Biochemist: A tryptophan, flanked along its helix by a glutamate, a glycine and several basic residues, marks this site on a DUF1311 domain-containing protein.

The target is: MTAALVGGTALAAEPSGPSFSCARVEPGGIERMICTDPALSALDRKLAGVYGEAARKVKNEHPPSLKAEQRGWIKGRNDCWKAADQRACVEEQYRLRIAELQARYRLVPAIGPVRFACDGHAANALTATFFETDPPTMIAERGDAVSLMIGQPAASGARYQGRNESFWEHQGEARVTWGYGAPEMTCRKAP

The starting minibinder is: QFPFFLFRFLYDAYQEARANGMSPEQARKYVKKKYNDDDDDDDDDDDEVIEYVLDKLIKFLESQ

Modelled complex:
């Protein structure tokens, strides 16, 4: 009776489980949920890969905020125990983080940049780059400022929301707010 | 970009320490130690960004 240990690469099994060890995770916690749910485990493996791609692109960053921010993200993911639907909370955290990293570090194809002139002034310019992420994302640049925005449900056009910015395009015109409490600008594609 | 996830973690831990009776100085030390205890292989390459964020959150709280 022989258990065959395959040393070659021809029949390597698909990875399973998350990127972290499940040996000592607490029963009933968020990490245990991820360990026992193949779809959540797959999202964790995908995020680990996307994080690795991002890390290779910023290896000269100083201070190295990507690692510290990711550890903070993990703490926030584990706070999903407070949510009414814990699994939906965890799944959404993974999807949003993957999309954010893919956009911020340019890990997926992009459309643009597209130029806009706001409030009829060419000097009041904004560029927008759109990413094929799920959910959709975009990055707007205005002067030295940069905003990553997440696609939102909209009755018409394409709507995006950042921390203090919004961008809603319909038929070549975009309504843009830039900063908390800022007045709305009307921006049009520039040649 | 401002490290918002790190800020949230440090803010929550700092507020917990203050609610448990620690002084601002004690709370700052506690939070930094708590962050470092969660990472078993990290030397101290995060320290600069952690101190930056701690300075921001403490100044924000003192302005309230």
């Amino acid at each position: 009776m022989t258990a065959a240990l395959v040393g070659g690469t021809a029949l390597a099994a698909e990875p399973s489980g998350p990127s972290f060890s499940c040996a000592r995770v607490e029963p009933g916690g968020i990490e245990r949920m991820i360990c026992t749910d193949p779809a959540l485990s797959a999202l964790d493996r995908k995020l680990a890969g996307v994080y690795g791609e991002a890390a290779r692109k910023v290896k000269n960053e100083h201070p190295p905020s990507l690692k510290a921010e990711q550890r903070g993200w993990i703490k926030g993911r584990n706070d999903c125990w407070k949510a009414a639907d814990q699994r939906a909370c965890v799944e959404e955290q993974y999807r949003l983080r993957i999309a954010e990293l893919q956009a911020r570090y340019r890990l997926v194809p992009a459309i643009g940049p597209v130029r806009f002139a706001c409030d009829g002034h060419a000097a009041n310019a904004l560029t927008a780059t759109f990413f094929e992420t799920d959910p959709p994302t975009m990055i707007a640049e205005r002067g030295d400022a940069v905003s990553l925005m997440i696609g939102q449900p909209a009755a018409s056009g394409a709507r995006y929301q950042g921390r203090n910015e919004s961008f809603w395009e319909h038929q070549g015109e975009a309504r843009v707010t830039w900063g908390y409490g800022a007045p709305e600008m009307t921006c049009r594609k520039a040649p | 970009q401002f490290p918002f996830f790190l800020f949230r973690f440090l803010y929550d831990a700092y507020q917990e320490a203050r609610a448990n009776g620690m002084s601002p100085e004690q709370a700052r030390k506690y939070v930094k130690k708590k962050y470092n205890d969660d990472d078993d292989d990290d030397d101290d390459d995060d320290d600069e960004v952690i101190e930056y964020v701690l300075d921001k959150l403490i100044k924000f709280l003192e302005s309230q």

Structural biologist: All the structures and binding effects here are computed predictions, not laboratory measurements. Each variant is compared with the template, the best design so far.

Biochemist: Start with binder substitutions L6->V and D45->W. L6 touches target A68, and its backbone hydrogen-bonds to E69; D45 grazes target P64 and K67.

Structural biologist: Predicted binding is weaker, so the template stays. The variant cannot be placed reliably, leaving the cause open.

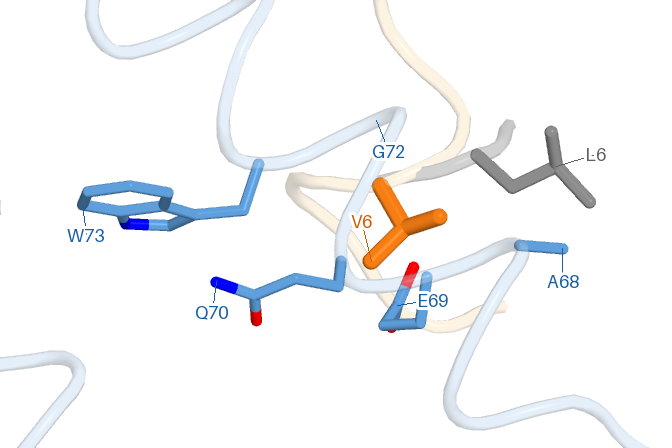
L6->V overlaid on the template pose near A68 and E69, with the old side chain gray, the new orange and target residues blue. Each close-up shows one of several predicted models, with close polar atoms joined by dashes; some don't hold up in repeat predictions, and the text doesn't count them.

Biochemist: What about L6->G alone, at that same A68 and E69 contact?

Structural biologist: It is predicted to impair binding, and its placement is uncertain. Glycine may sacrifice packing and loosen the binder's first helix.

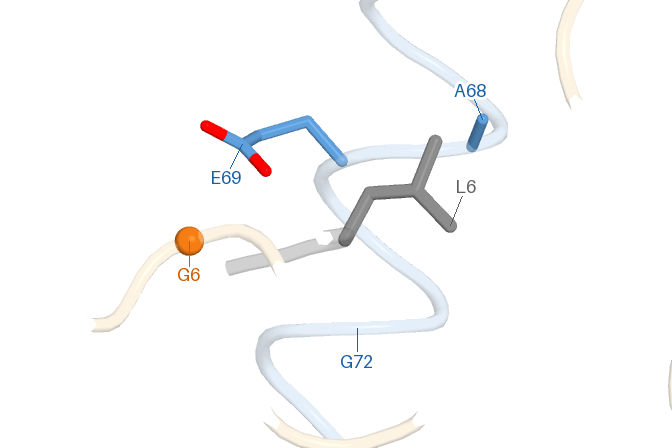
L6->G overlaid on the template pose near target A68 and E69.

Biochemist: And F4->E with D38->W? F4 lies against target R163, its backbone bonded to E69; D38 forms a salt bridge with target K75.

Structural biologist: The modelled interaction gets weaker, with no dependable pose. Losing either the aromatic contact or the charge pair could be responsible.

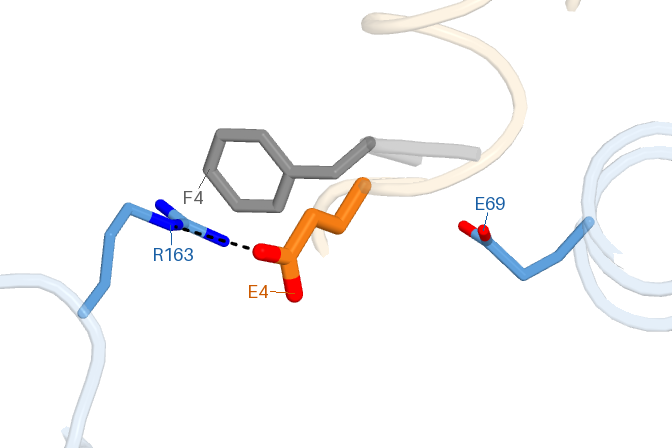
F4->E beside target E69 and R163.

Biochemist: Y35->Q with D46->E? Both old residues engage target R71, Y35 through packing and hydrogen bonds, D46 through a salt bridge.

Structural biologist: Predicted binding is weaker, so the starting design remains the template. The geometry is unresolved, but glutamine lacks the ring, and glutamate's extra length might misplace the charge.

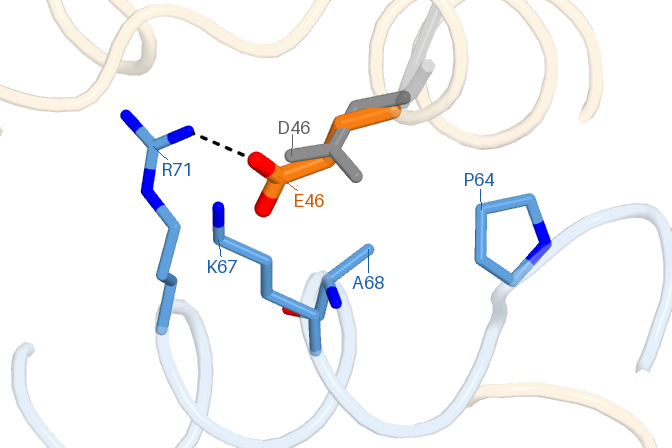
D46->E near target K67, A68 and R71.

Biochemist: How about the loop substitutions P3->Y and D42->N? P3 rests against target E69, while D42 has no stable partner.

Structural biologist: The pair is predicted to improve binding and enters the template. Y3 touches and hydrogen-bonds to target S65, and binder Y35 and N36 gain hydrogen bonds, though some packing disappears elsewhere. Tyrosine's reach plausibly helps, but its effect is not isolated.

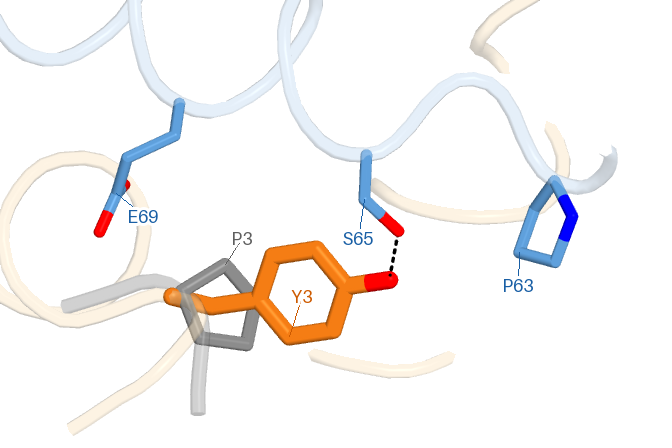
P3->Y near target S65 and E69.

Biochemist: F2->Y with F9->D? F2 contacts target S65, and F9, in the first helix, leans on target K75.

Structural biologist: Predicted binding is far weaker, and no trustworthy pose emerges. Aspartate could pair with lysine, but may poorly replace a ring against its hydrocarbon stem. F2->Y could also be responsible.

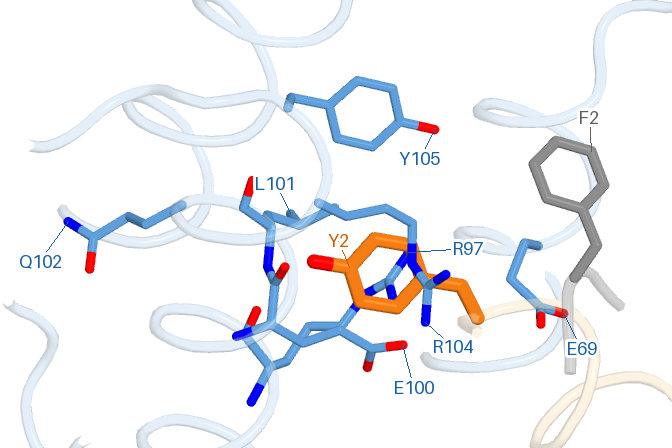
F2->Y overlaid on the template pose near target E69, R104 and Y105.

Biochemist: What of Y3->H and K34->E? Y3 holds target S65, and K34 just brushes target K75.

Structural biologist: Predicted binding is about the same, so neither is kept. H3 preserves the hydrogen bond, and E34 remains at the fringe of K75, perhaps too peripheral for charge reversal to matter.

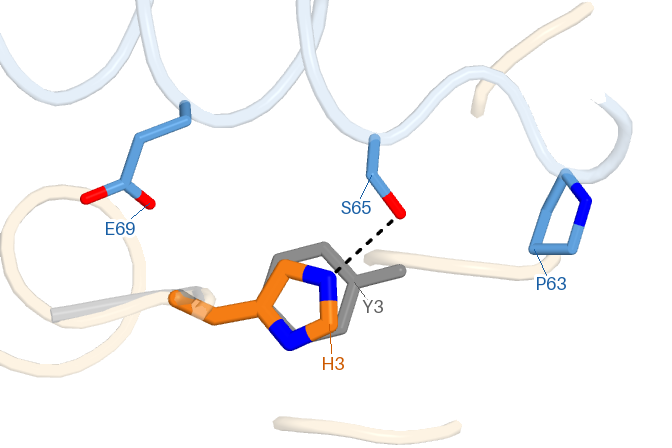
Y3->H near target P63 and S65.

Biochemist: Y35->F with D39->A? Y35, in the second helix, hydrogen-bonds to target A68, R71 and K75; D39 pairs with R71.

Structural biologist: The modelled interaction gets stronger, making this the template. F35 lies across target R71, G72 and K75, keeping its backbone bond to K75, while A39 hardly reaches R71. That surface may prefer a ring without a hydroxyl, though removing charge from the acidic loop could also contribute.

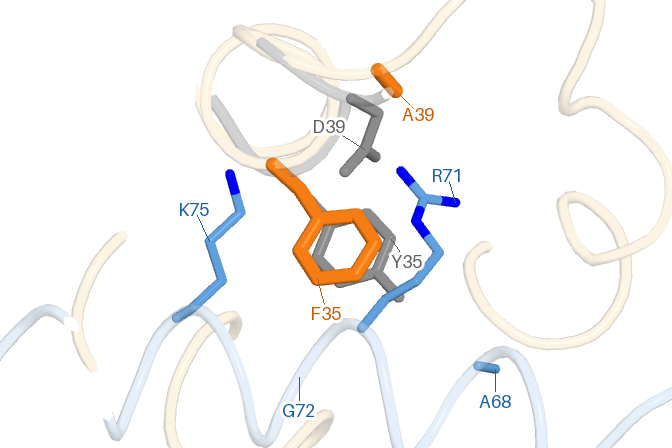
Y35->F and D39->A by target R71, G72 and K75.

Biochemist: Then A39->Q, where alanine only skims target R71?

Structural biologist: Predicted binding is essentially unchanged, and alanine stays. Q39 settles against R71 as binder D46 loses its packing there, possibly an even trade.

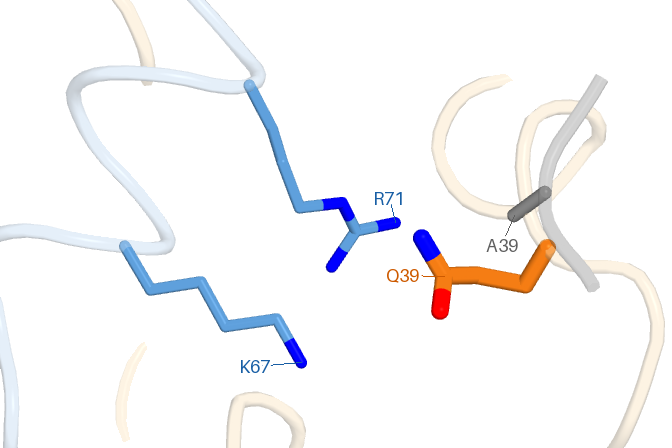
A39->Q near target K67 and R71.

Biochemist: F2->D with F35->Y? F2 now grazes target E69 and Y105, while F35 covers target R71, G72 and K75.

Structural biologist: Together they are predicted to impair binding. D2 makes only marginal contacts; Y35 regains its hydrogen bond to R71 but leaves G72. The hydroxyl may disturb the ring's fit, although this pair alone cannot establish that.

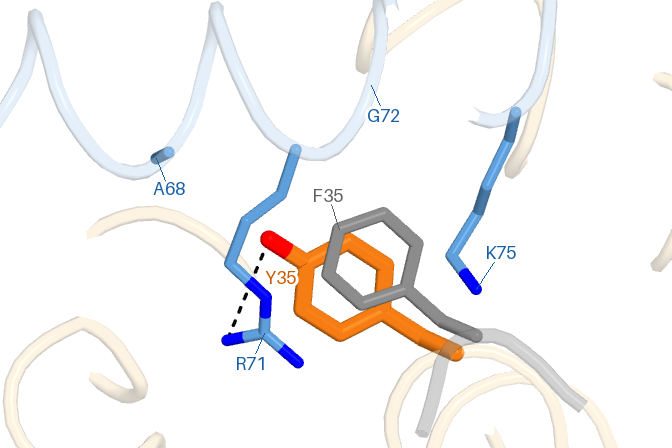
F35->Y by target R71, G72 and K75.

Biochemist: And D37->N with I50->A? D37 has no steady partner, and I50, in the third helix, scarcely meets target R71.

Structural biologist: Predicted binding is weaker. N37 brushes target K75 and A50 makes no lasting contact. Binder F35 loses target G72, and binder D46 loses target A68, so the substitutions may disturb how the binder supports its interface.

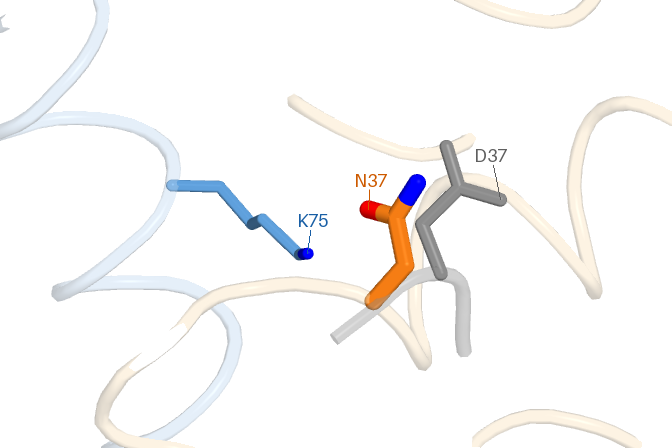
D37->N beside target K75.

Biochemist: Y3->F with F5->H? Y3 bonds to target S65; F5 nestles among target E69, G72, R97 and that tryptophan, W73.

Structural biologist: The modelled interaction holds about level, and the template stays. F3 touches S65 without the hydrogen bond. H5 loses R97 but keeps the other contacts and hydrogen-bonds to target E100, suggesting that another flat ring can serve here.

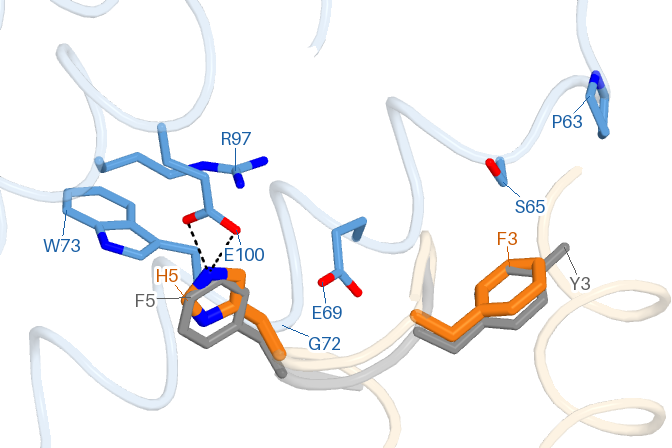
F5->H and Y3->F near target S65, W73 and E100.

Biochemist: What about F2->Y with F9->M? F2 skirts target E69 and Y105, and F9 rests on target K75.

Structural biologist: The modelled interaction gets much weaker. Y2 stays peripheral and M9 reaches target G72 and K75, but binder F35 loses G72 and its backbone bond to K75, and binder N36 releases target R71. Methionine may unsettle those neighbors. However, F2->Y also accompanies F9->D, so it could explain both large drops.

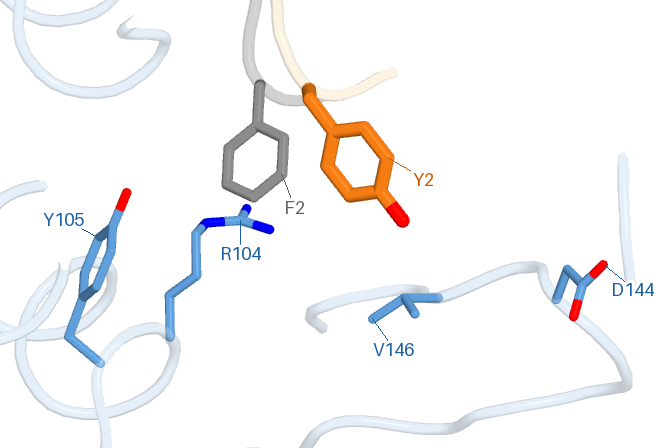
F2->Y near target R104 and Y105.

Biochemist: F4->A alone? The ring meets target R163, and the backbone bonds to target E69.

Structural biologist: Predicted binding hardly changes, and F4 is retained. A4 loses the R163 contact but keeps the backbone bond, so the ring appears dispensable.

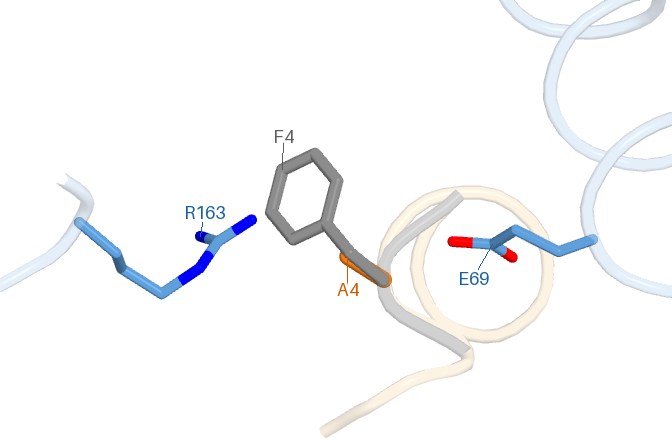
F4->A beside target E69 and R163.

Biochemist: And F2->D alone, replacing that light touch on target E69 and Y105?

Structural biologist: Predicted binding is stronger, and this becomes the template. D2 forms a salt bridge with target R163, apparently outweighing repulsion from nearby E69. That points to F35->Y as the likely liability in the earlier pairing.

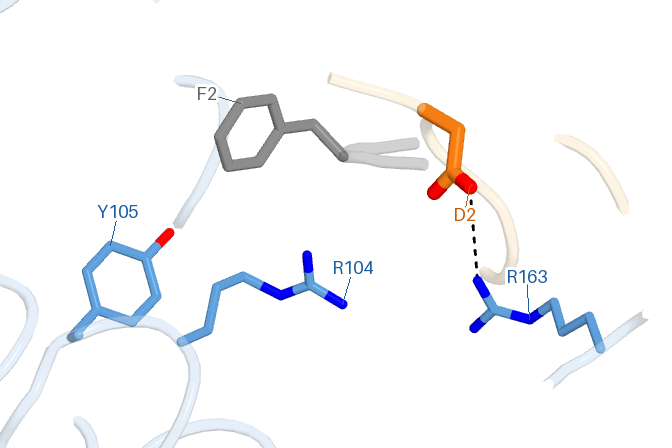
F2->D near target R104, Y105 and R163.

Biochemist: F5->M with E48->M? F5 occupies the patch around target W73, while E48 grazes target P63.

Structural biologist: They are predicted to impair binding severely. M5 touches target W73 and G76, and M48 meets P63, but binder residues 4, 5 and 6 lose their backbone bonds to target E69. The ring may be what positions the start of that helix, though both substitutions remain suspects.

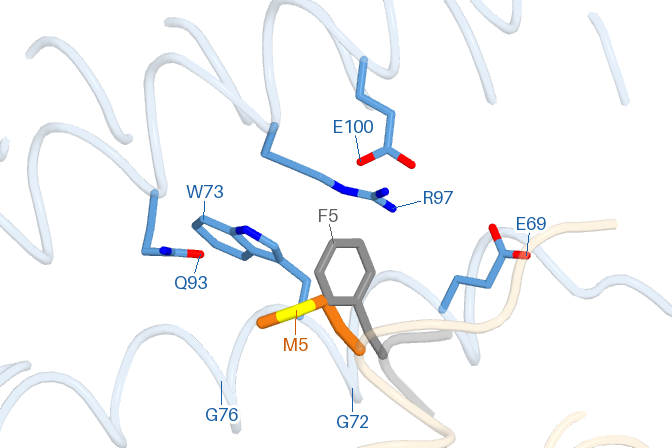
F5->M among target E69, W73, G76 and R97.

Biochemist: How does F9->Y fare, where the ring lies along target K75?

Structural biologist: Predicted binding is comparable, so F9 stays. Y9 keeps that contact, and binder F35 regains the target G72 contact lost with F2->D. The hydroxyl seems tolerated without adding much.

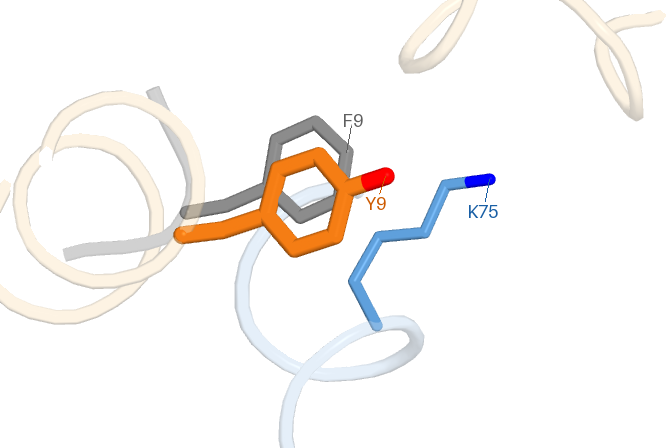
F9->Y beside target K75.

Biochemist: F5->R with V49->D? F5 sits against target W73 and R97, and V49 against target P63, P64 and A68.

Structural biologist: The modelled interaction gets far weaker, and the binder shifts. R5 forms salt bridges with target E69 and E100 but approaches positively charged R97; D49 loses both prolines. Repulsion, lost nonpolar packing or both may outweigh the new bridges.

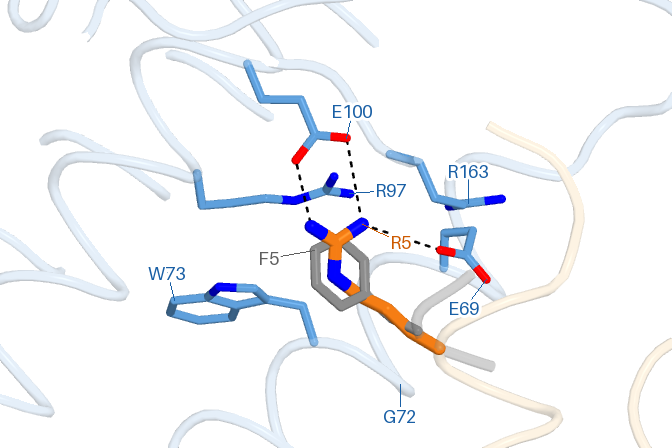
F5->R among target E69, W73, R97 and E100.

Biochemist: Which design comes out best overall?

Structural biologist: The one carrying F2->D, P3->Y, Y35->F, D39->A and D42->N. Its predicted binding is far stronger than the starting design's, and its interface is modelled with confidence.

Its sequence is: QDYFFLFRFLYDAYQEARANGMSPEQARKYVKKKFNDDADDNDDDDDEVIEYVLDKLIKFLESQ

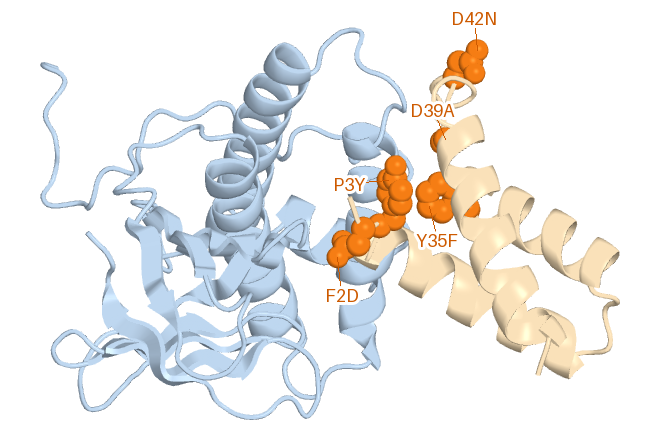
The final complex, with the target pale blue, the binder pale orange and side chains that differ from the start as orange spheres.

Biochemist: So what does this target want from a binder?

Structural biologist: The predictions favor a helix whose opening backbone, binder residues 4 to 6, hydrogen-bonds to target E69, with a flat ring at position 5 against target G72 and W73. Just before it, they favor aspartate at 2 for target R163 and an aromatic residue at 3 for target S65. Position 4 tolerates alanine.

Further along, they favor phenylalanine at 35 across target R71 and K75, and accept phenylalanine or tyrosine at 9. Binder D38, D43, D45 and D46 complement target K67, R71 and K75, while binder V49 covers the target's prolines.

The predictions argue against glycine at 6 and probably a hydroxyl at 35. Less certainly, because the substitutions come in pairs, they disfavor tyrosine at 2, methionine or arginine at 5, losing the ring at 9, and aspartate at 49.